The target is a YolD-like family protein from Flavobacteriales.

Target sequence: MQEVVKTKPQIIEKELIPQLKFPKELSHVQQEGLMEKLIEATKLGNIDHVKVAIVFEDSEGVKQVETTIWAAGLNYICLKGGMWLPIANIIKIETL

Starting nanobody, numbered sequentially along its chain: EVQLVESGGGLVQAGGSLRLSCVASGITLSGRILAWYRQPPGNERDWVATISALSTYYADSVKGRFTVSRDNAKNTLYLQMNSLEPEDTATYYCWDDGNDIWGQGTLVTVSS

Computed backbone of the complex, before any changes:
Amino acid sequence: MQEVVKTKPQIIEKELIPQLKFPKELSHVQQEGLMEKLIEATKLGNIDHVKVAIVFEDSEGVKQVETTIWAAGLNYICLKGGMWLPIANIIKIETL
Amino acid sequence: EVQLVESGGGLVQAGGSLRLSCVASGITLSGRILAWYRQPPGNERDWVATISALSTYYADSVKGRFTVSRDNAKNTLYLQMNSLEPEDTATYYCWDDGNDIWGQGTLVTVSS
């Protein structure tokens, strides 16, 4: 079983995402059923403008953004405002 | 080999219109999440528009003036740009989520 250092995510503004560097290997275990949850969150974001907390890993550590998901692709999700976040680096998503 | 090739850029007077094209080869664009970005001279690349299977989305600065669309039969993504302003001057790029690739860009220059 992989053990993950318990680190409180650094909450950032989604507008900073384009400046981040993303490692190819995730050092944390992804939430079970992540893709299904992303698809459901995308529907809620488009219909009801529901925001979610998205916890992810970049080269500096674990971060969190709180926003609406506009689209979920094969490799990336598109956040409100047009920022793209790689799914491979997403640890989990939670309702707010 | 997957390639995206933008075209349709050029010099246009303020208030004018242009239609940009992004032709894909090596992949089928149907159902993909595709985006247009632009890079103004000396600045970073900015998001312009996204088309998904569900909807289209636009940056506030272009909303109401630009329309993204696709023609699956021609495997082509379009950006219709109306009411162009000098601030729209940039190199425009298309982007495909599925392969994480960019085109080479097409320059749009809007003169006053």

Every structure and binding outcome described here is computed rather than measured.

Bearing the Y57->D substitution in CDR2, the binder is predicted to bind the target less strongly. The tyrosine rests against target W70 and hydrogen-bonds to its backbone and to target N46. The mutant cannot be placed reliably on the target, but a short, charged aspartate is probably a poor substitute for a ring beside tryptophan. The starting design stands.

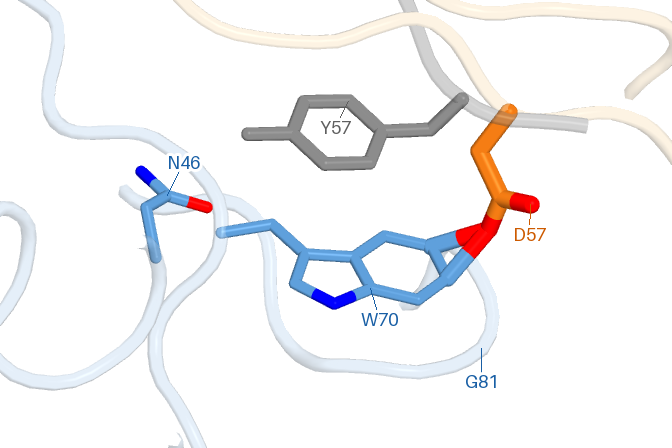
Binder mutation Y57->D, with the old side chain in gray, the new one in orange, and target N46, W70 and G81 in blue. Throughout, dashed lines are the polar contacts of just the one model drawn; a bond that most other predictions lack is treated as absent in the text.

With T50->I + G98->N, the binder is expected to grip the target about as well as before. In CDR2, isoleucine meets target W84 as threonine does. In CDR3, asparagine keeps the backbone hydrogen bond to target N75 and adds contact with target L74. Binder W47 gains a hydrogen bond to the backbone of target G81, while binder D97 loses one to that of N75. Gains and losses may cancel, and neither mutation is kept.

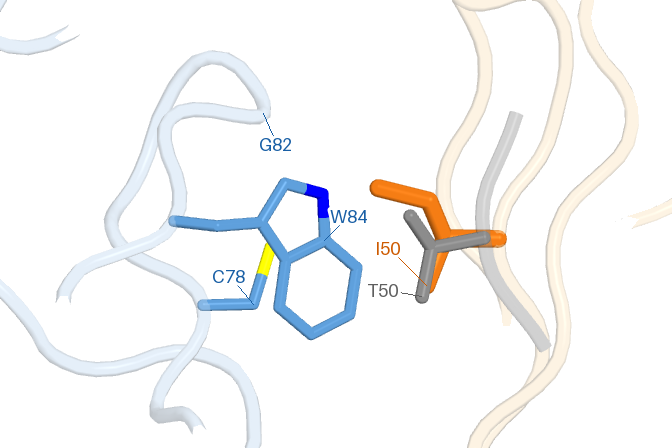
Binder mutation T50->I beside target C78, G82 and W84.

Predicted affinity after I33->V is greatly improved. In CDR1, isoleucine lies against target A71, A72, G73 and W84, and valine keeps all but A72. Meanwhile binder T50 gains contact with target C78, and binder D97 with target N75. A slightly smaller hydrophobic side chain may let its neighbors settle closer to the target's strands. This mutant becomes the best design so far.

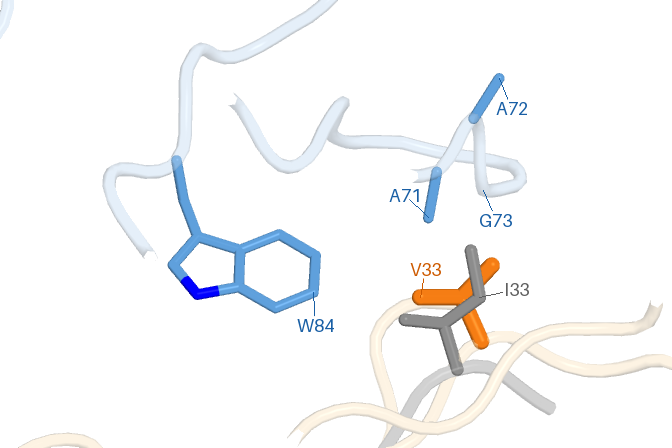
Binder mutation I33->V beside target A71, A72, G73 and W84.

The T50->Y variant is modelled as a severely impaired binder. In the best design so far, threonine fits against target C78 and W84. No dependable complex emerges with tyrosine. Since isoleucine was tolerated here alongside another mutation, the likely difficulty is the bulk of the ring. T50 stays.

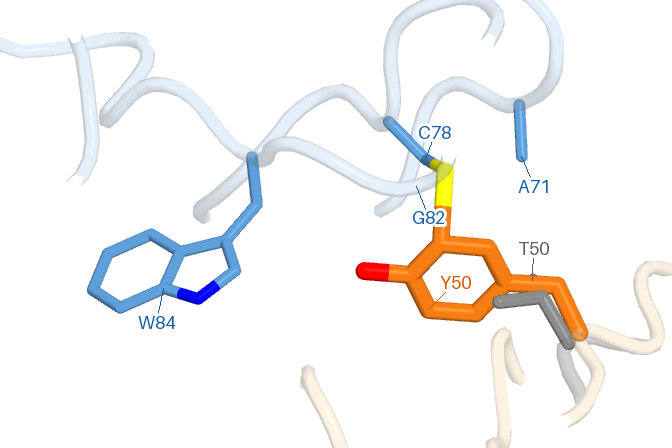
Binder mutation T50->Y beside target A71, C78, G82 and W84.

Carrying D97->H, the binder is predicted to bind far less strongly. The aspartate nestles against the target loop that begins at G73 and hydrogen-bonds to the backbone of L74, N75 and Y76. A carboxylate suits a run of backbone NH groups, and histidine presumably cannot reproduce that arrangement, although the mutant's placement is too uncertain to show this. The mutation is dropped.

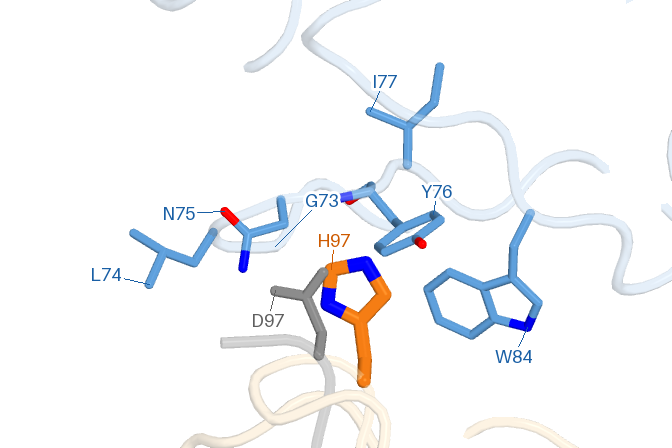
Binder mutation D97->H beside target G73, L74, N75, Y76, I77 and W84.

With L54->N, the binder's computed grip is worse. This CDR2 leucine leans on N46 in a target helix, whereas asparagine finds no lasting contact. A polar amide may be better satisfied in water than against this surface, even though the partner residue is itself polar. Leucine is retained.

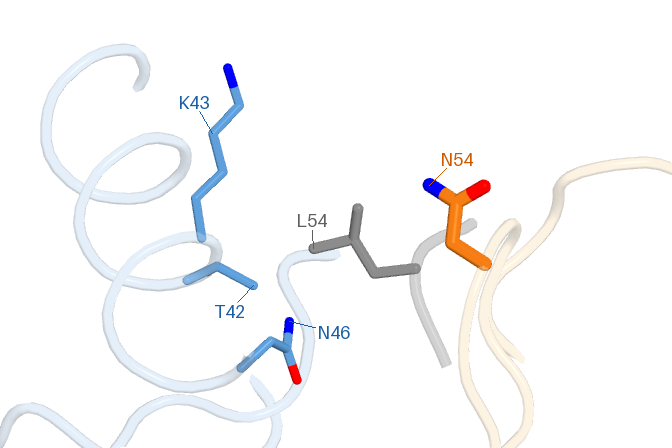
Binder mutation L54->N beside target T42, K43 and N46.

Expected affinity after Y57->I is sharply reduced. Isoleucine has neither the flat ring that tyrosine lays against target W70 nor a group to replace its hydrogen bonds to N46 and the W70 backbone. No trustworthy bound arrangement is found. Hydrophobicity alone appears insufficient here, and the mutation is discarded.

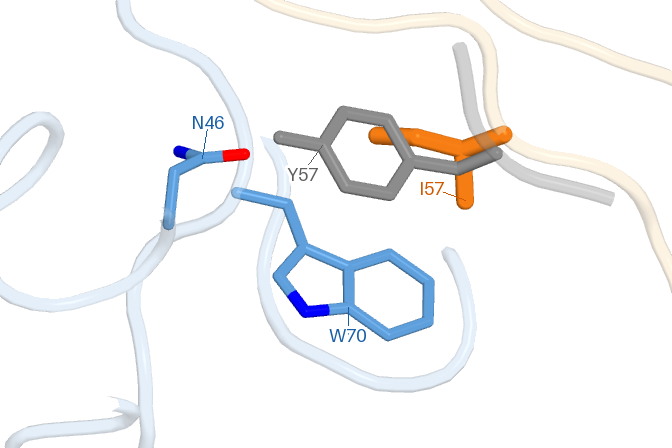
Binder mutation Y57->I beside target N46 and W70.

For the Y57->H variant, the predicted verdict is an improved binder. Histidine preserves the hydrogen bond to target N46 and the contact with W70, while giving up the bond to the W70 backbone. Set beside aspartate and isoleucine, this suggests that the site favors a ring that can hydrogen-bond, with the smaller ring perhaps fitting more easily. H57 joins V33 in the best design so far.

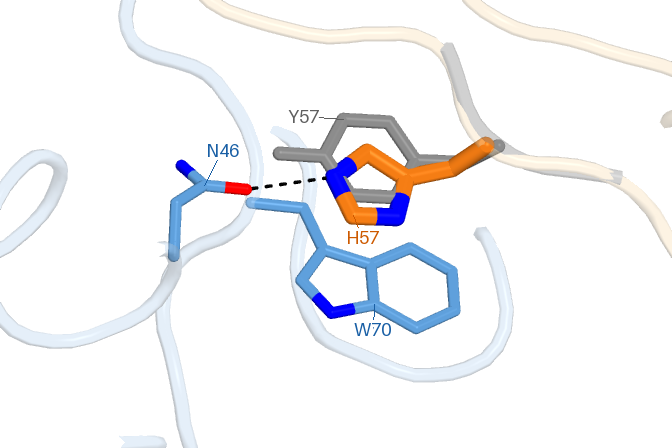
Binder mutation Y57->H beside target N46 and W70.

Bearing D97->E + G98->A, the binder is expected to bind more strongly. Glutamate keeps the hydrogen bonds to the backbone of target L74, N75 and Y76. It still touches G73 and now lies against Y76 and W84 in place of N75, to which its own backbone no longer bonds. Alanine retains glycine's backbone bond to N75 and adds contact with L74, while binder D100 draws away from target Y76. The longer acid, the added methyl group or both could be responsible, and both mutations are carried forward.

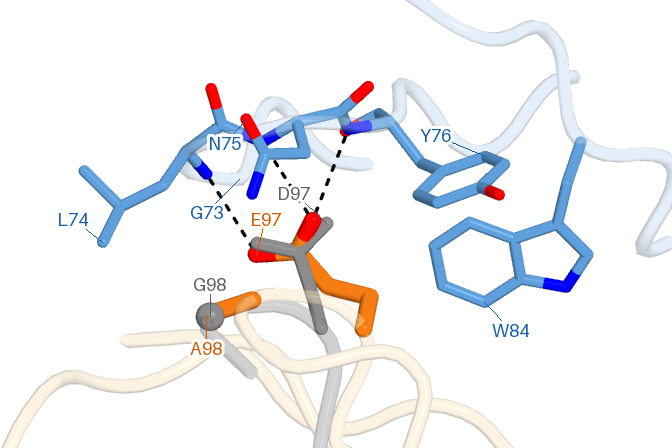
Binder mutations D97->E + G98->A beside target G73, L74, N75, Y76 and W84.

With S55->P + D100->E, the binder is modelled as gripping the target better. In CDR2, proline exchanges serine's hydrogen bond to target N46 for close packing, and neighboring binder L54 comes to rest on target T42 and N46. In CDR3, where aspartate only grazes target Y76, glutamate lies against it and forms a hydrogen bond. Proline may steady its loop and glutamate may supply reach, but their contributions cannot be separated. Both are kept.

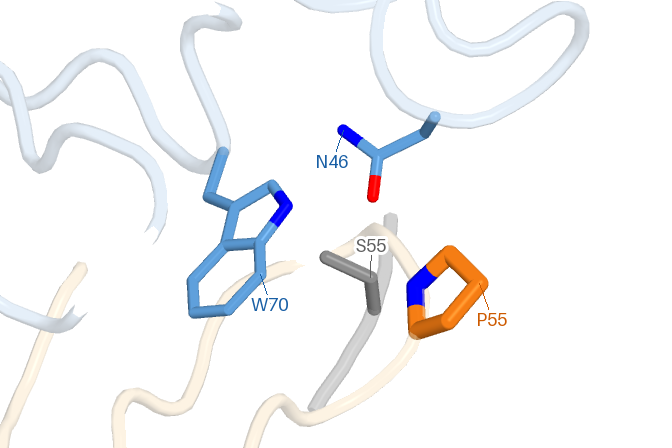
Binder mutation S55->P beside target N46 and W70.

Computed affinity after V33->I + H57->Y is greatly reduced. Both mutations restore starting residues. Isoleucine keeps target W84 but meets A71 and A72 instead of G73. Tyrosine retains histidine's interactions and also presses against target N46, while binder L54 loses target T42. The contacts alone do not explain so large a drop, though its direction agrees with the earlier single mutants, which favored the smaller residue at each position. V33 and H57 remain.

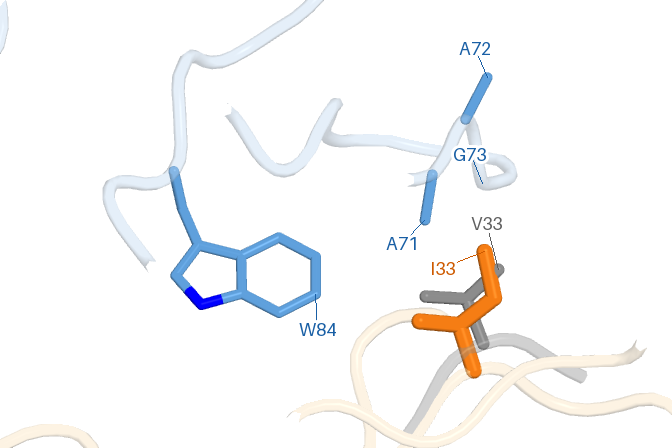
Binder mutation V33->I beside target A71, A72, G73 and W84.

The L54->I variant is predicted to be an impaired binder. Leucine spans T42 and N46 on the target helix, whereas isoleucine merely brushes N46. The two side chains are alike in size and hydrophobicity, so shape is the probable cause: branching next to the backbone may keep isoleucine from lying along the helix. The mutation is not adopted.

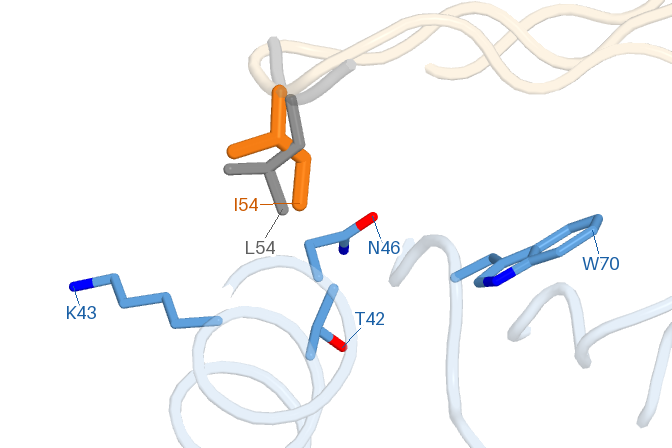
Binder mutation L54->I beside target T42, K43, N46 and W70.

Carrying H57->I + E97->V, the binder is computed to bind far less strongly. The pair removes both the ring that engages target N46 and W70 and the carboxylate that holds the backbone of target L74 to Y76. The mutant has no well-defined position on the target. Isoleucine at 57 was already damaging by itself, so valine's share is unknown. Neither is kept.

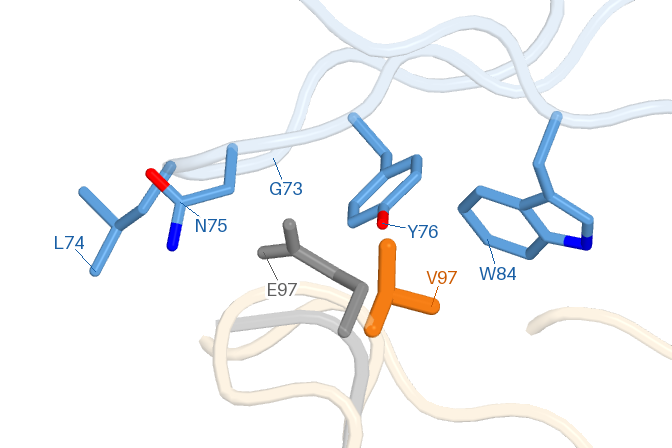
Binder mutation E97->V, with the mutant laid onto the earlier design's pose, beside target G73, L74, N75, Y76 and W84.

With S52->R, the predicted grip is much worse. This CDR2 serine scarcely reaches target A71. Arginine makes a new hydrogen bond to the backbone of target A72, but binder L54 loses its hold on target T42 and N46. Accommodating the long side chain may pull CDR2 off the helix, at a cost that the new bond does not repay. Serine stays.

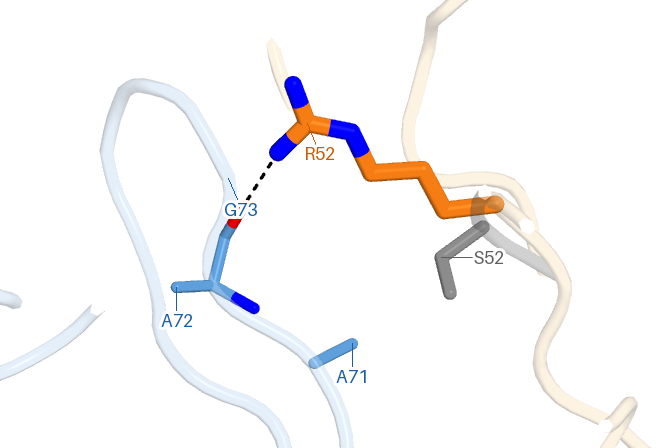
Binder mutation S52->R beside target A71, A72 and G73.

Modelled affinity after P55->L + E97->A falls steeply. Leucine replaces the proline that rests on target N46, and alanine lacks both glutamate's reach to target Y76 and W84 and its ability to bond with the target backbone. The resulting complex is too uncertain to read. Loss of the carboxylate is a plausible cause, given D97->H, but neither mutation is tested alone. Both are set aside.

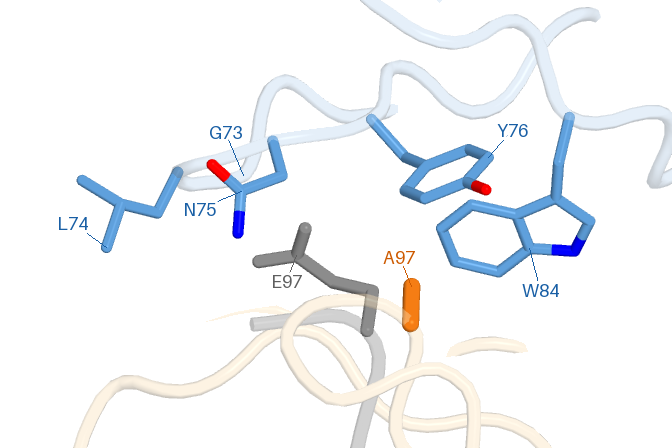
Binder mutation E97->A beside target G73, L74, N75, Y76 and W84.

For the L54->H variant, the computed verdict is a roughly equivalent binder. Histidine covers target T42 and N46 as leucine does, although binder P55 loses contact with N46. Together with the asparagine and isoleucine mutants, this suggests that fitting along the helix matters more than being strictly hydrophobic. The best design so far keeps leucine.

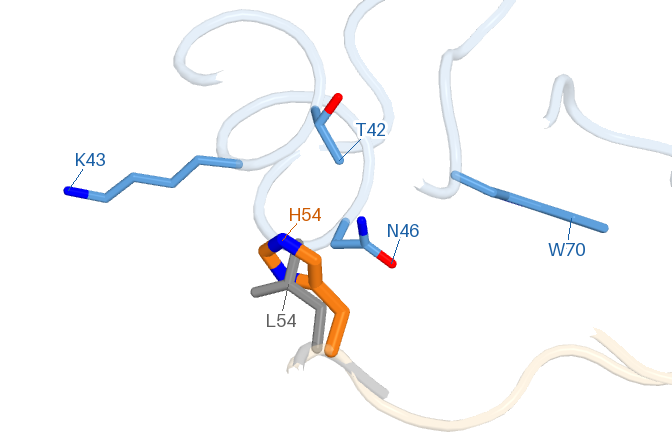
Binder mutation L54->H beside target T42, K43, N46 and W70.

Bearing P55->K, the binder is predicted to bind with essentially unchanged strength. Proline sits against target N46, which lysine only skims, and binder L54 shifts from target N46 to K43. This part of the interface seems able to trade one helix contact for another. With no clear gain, proline is retained.

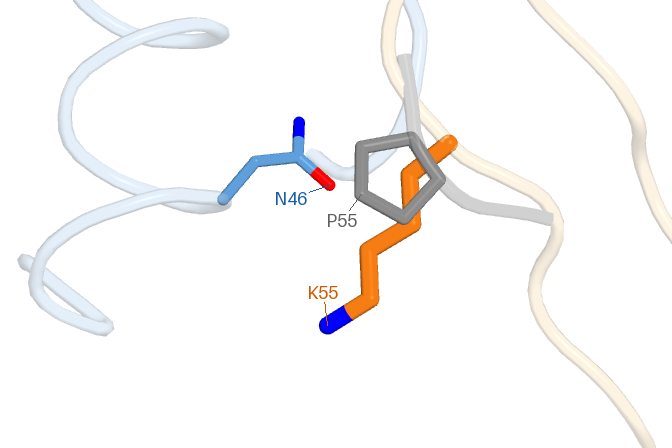
Binder mutation P55->K beside target N46.

With A35->F + S52->V, the binder is expected to grip the target far worse. Binder A35 in CDR1 makes only glancing contact with target W84, as binder S52 does with target A71. Enlarging both leaves no credible bound arrangement. Crowding at either position could be the cause, since a light contact need not mean there is room to fill. Neither mutation is carried forward.

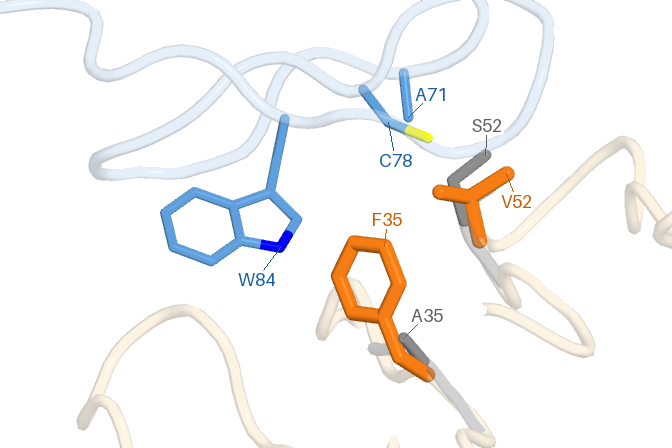
Binder mutations A35->F + S52->V beside target A71, C78 and W84.

The best design overall carries I33->V + S55->P + Y57->H + D97->E + G98->A + D100->E. Its interface is modelled with confidence, and it is predicted to bind far better than the starting nanobody.

Final sequence: EVQLVESGGGLVQAGGSLRLSCVASGITLSGRVLAWYRQPPGNERDWVATISALPTHYADSVKGRFTVSRDNAKNTLYLQMNSLEPEDTATYYCWDEANEIWGQGTLVTVSS

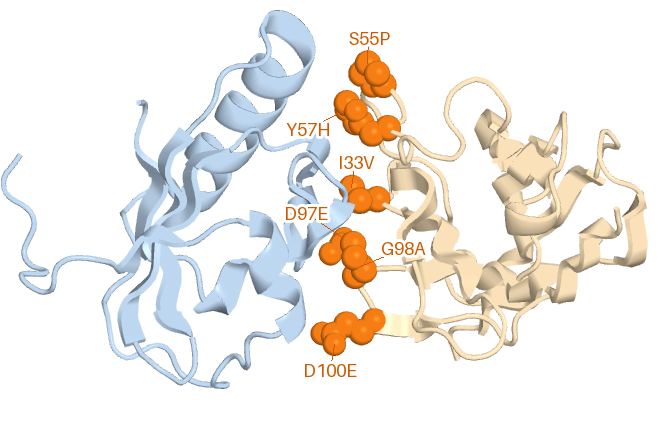
The whole final complex, with the target in pale blue, the binder in pale orange and the side chains that differ from the start as orange spheres.

Against this target, the predictions favor an acidic side chain at binder position 97, facing the backbone of target L74, N75 and Y76. The best version is glutamate, paired with an alanine at 98 that meets target L74. Nearby, binder W95 lies against target Y76 and W84, and binder E100 reaches Y76 with a hydrogen bond. Around target W84, the preference is for compact residues, valine at 33 and threonine at 50. The binder's framework adds aromatic contacts that no mutant tests: Y37 hydrogen-bonds to target W84, and W47 covers target W70, G81 and G82.

Toward the target helix, the predictions favor a hydrogen-bonding ring at binder position 57, histidine above tyrosine, to bridge target N46 and W70. Position 54 does best with a side chain that spans target T42 and N46, either leucine or histidine, while position 55 accepts proline or lysine. The predictions disfavor losing the acid at 97, losing the ring at 57, and placing asparagine or isoleucine at 54. They also disfavor extra bulk against the target's strands, whether as isoleucine at 33, tyrosine at 50, arginine at 52, or phenylalanine at 35 together with valine at 52.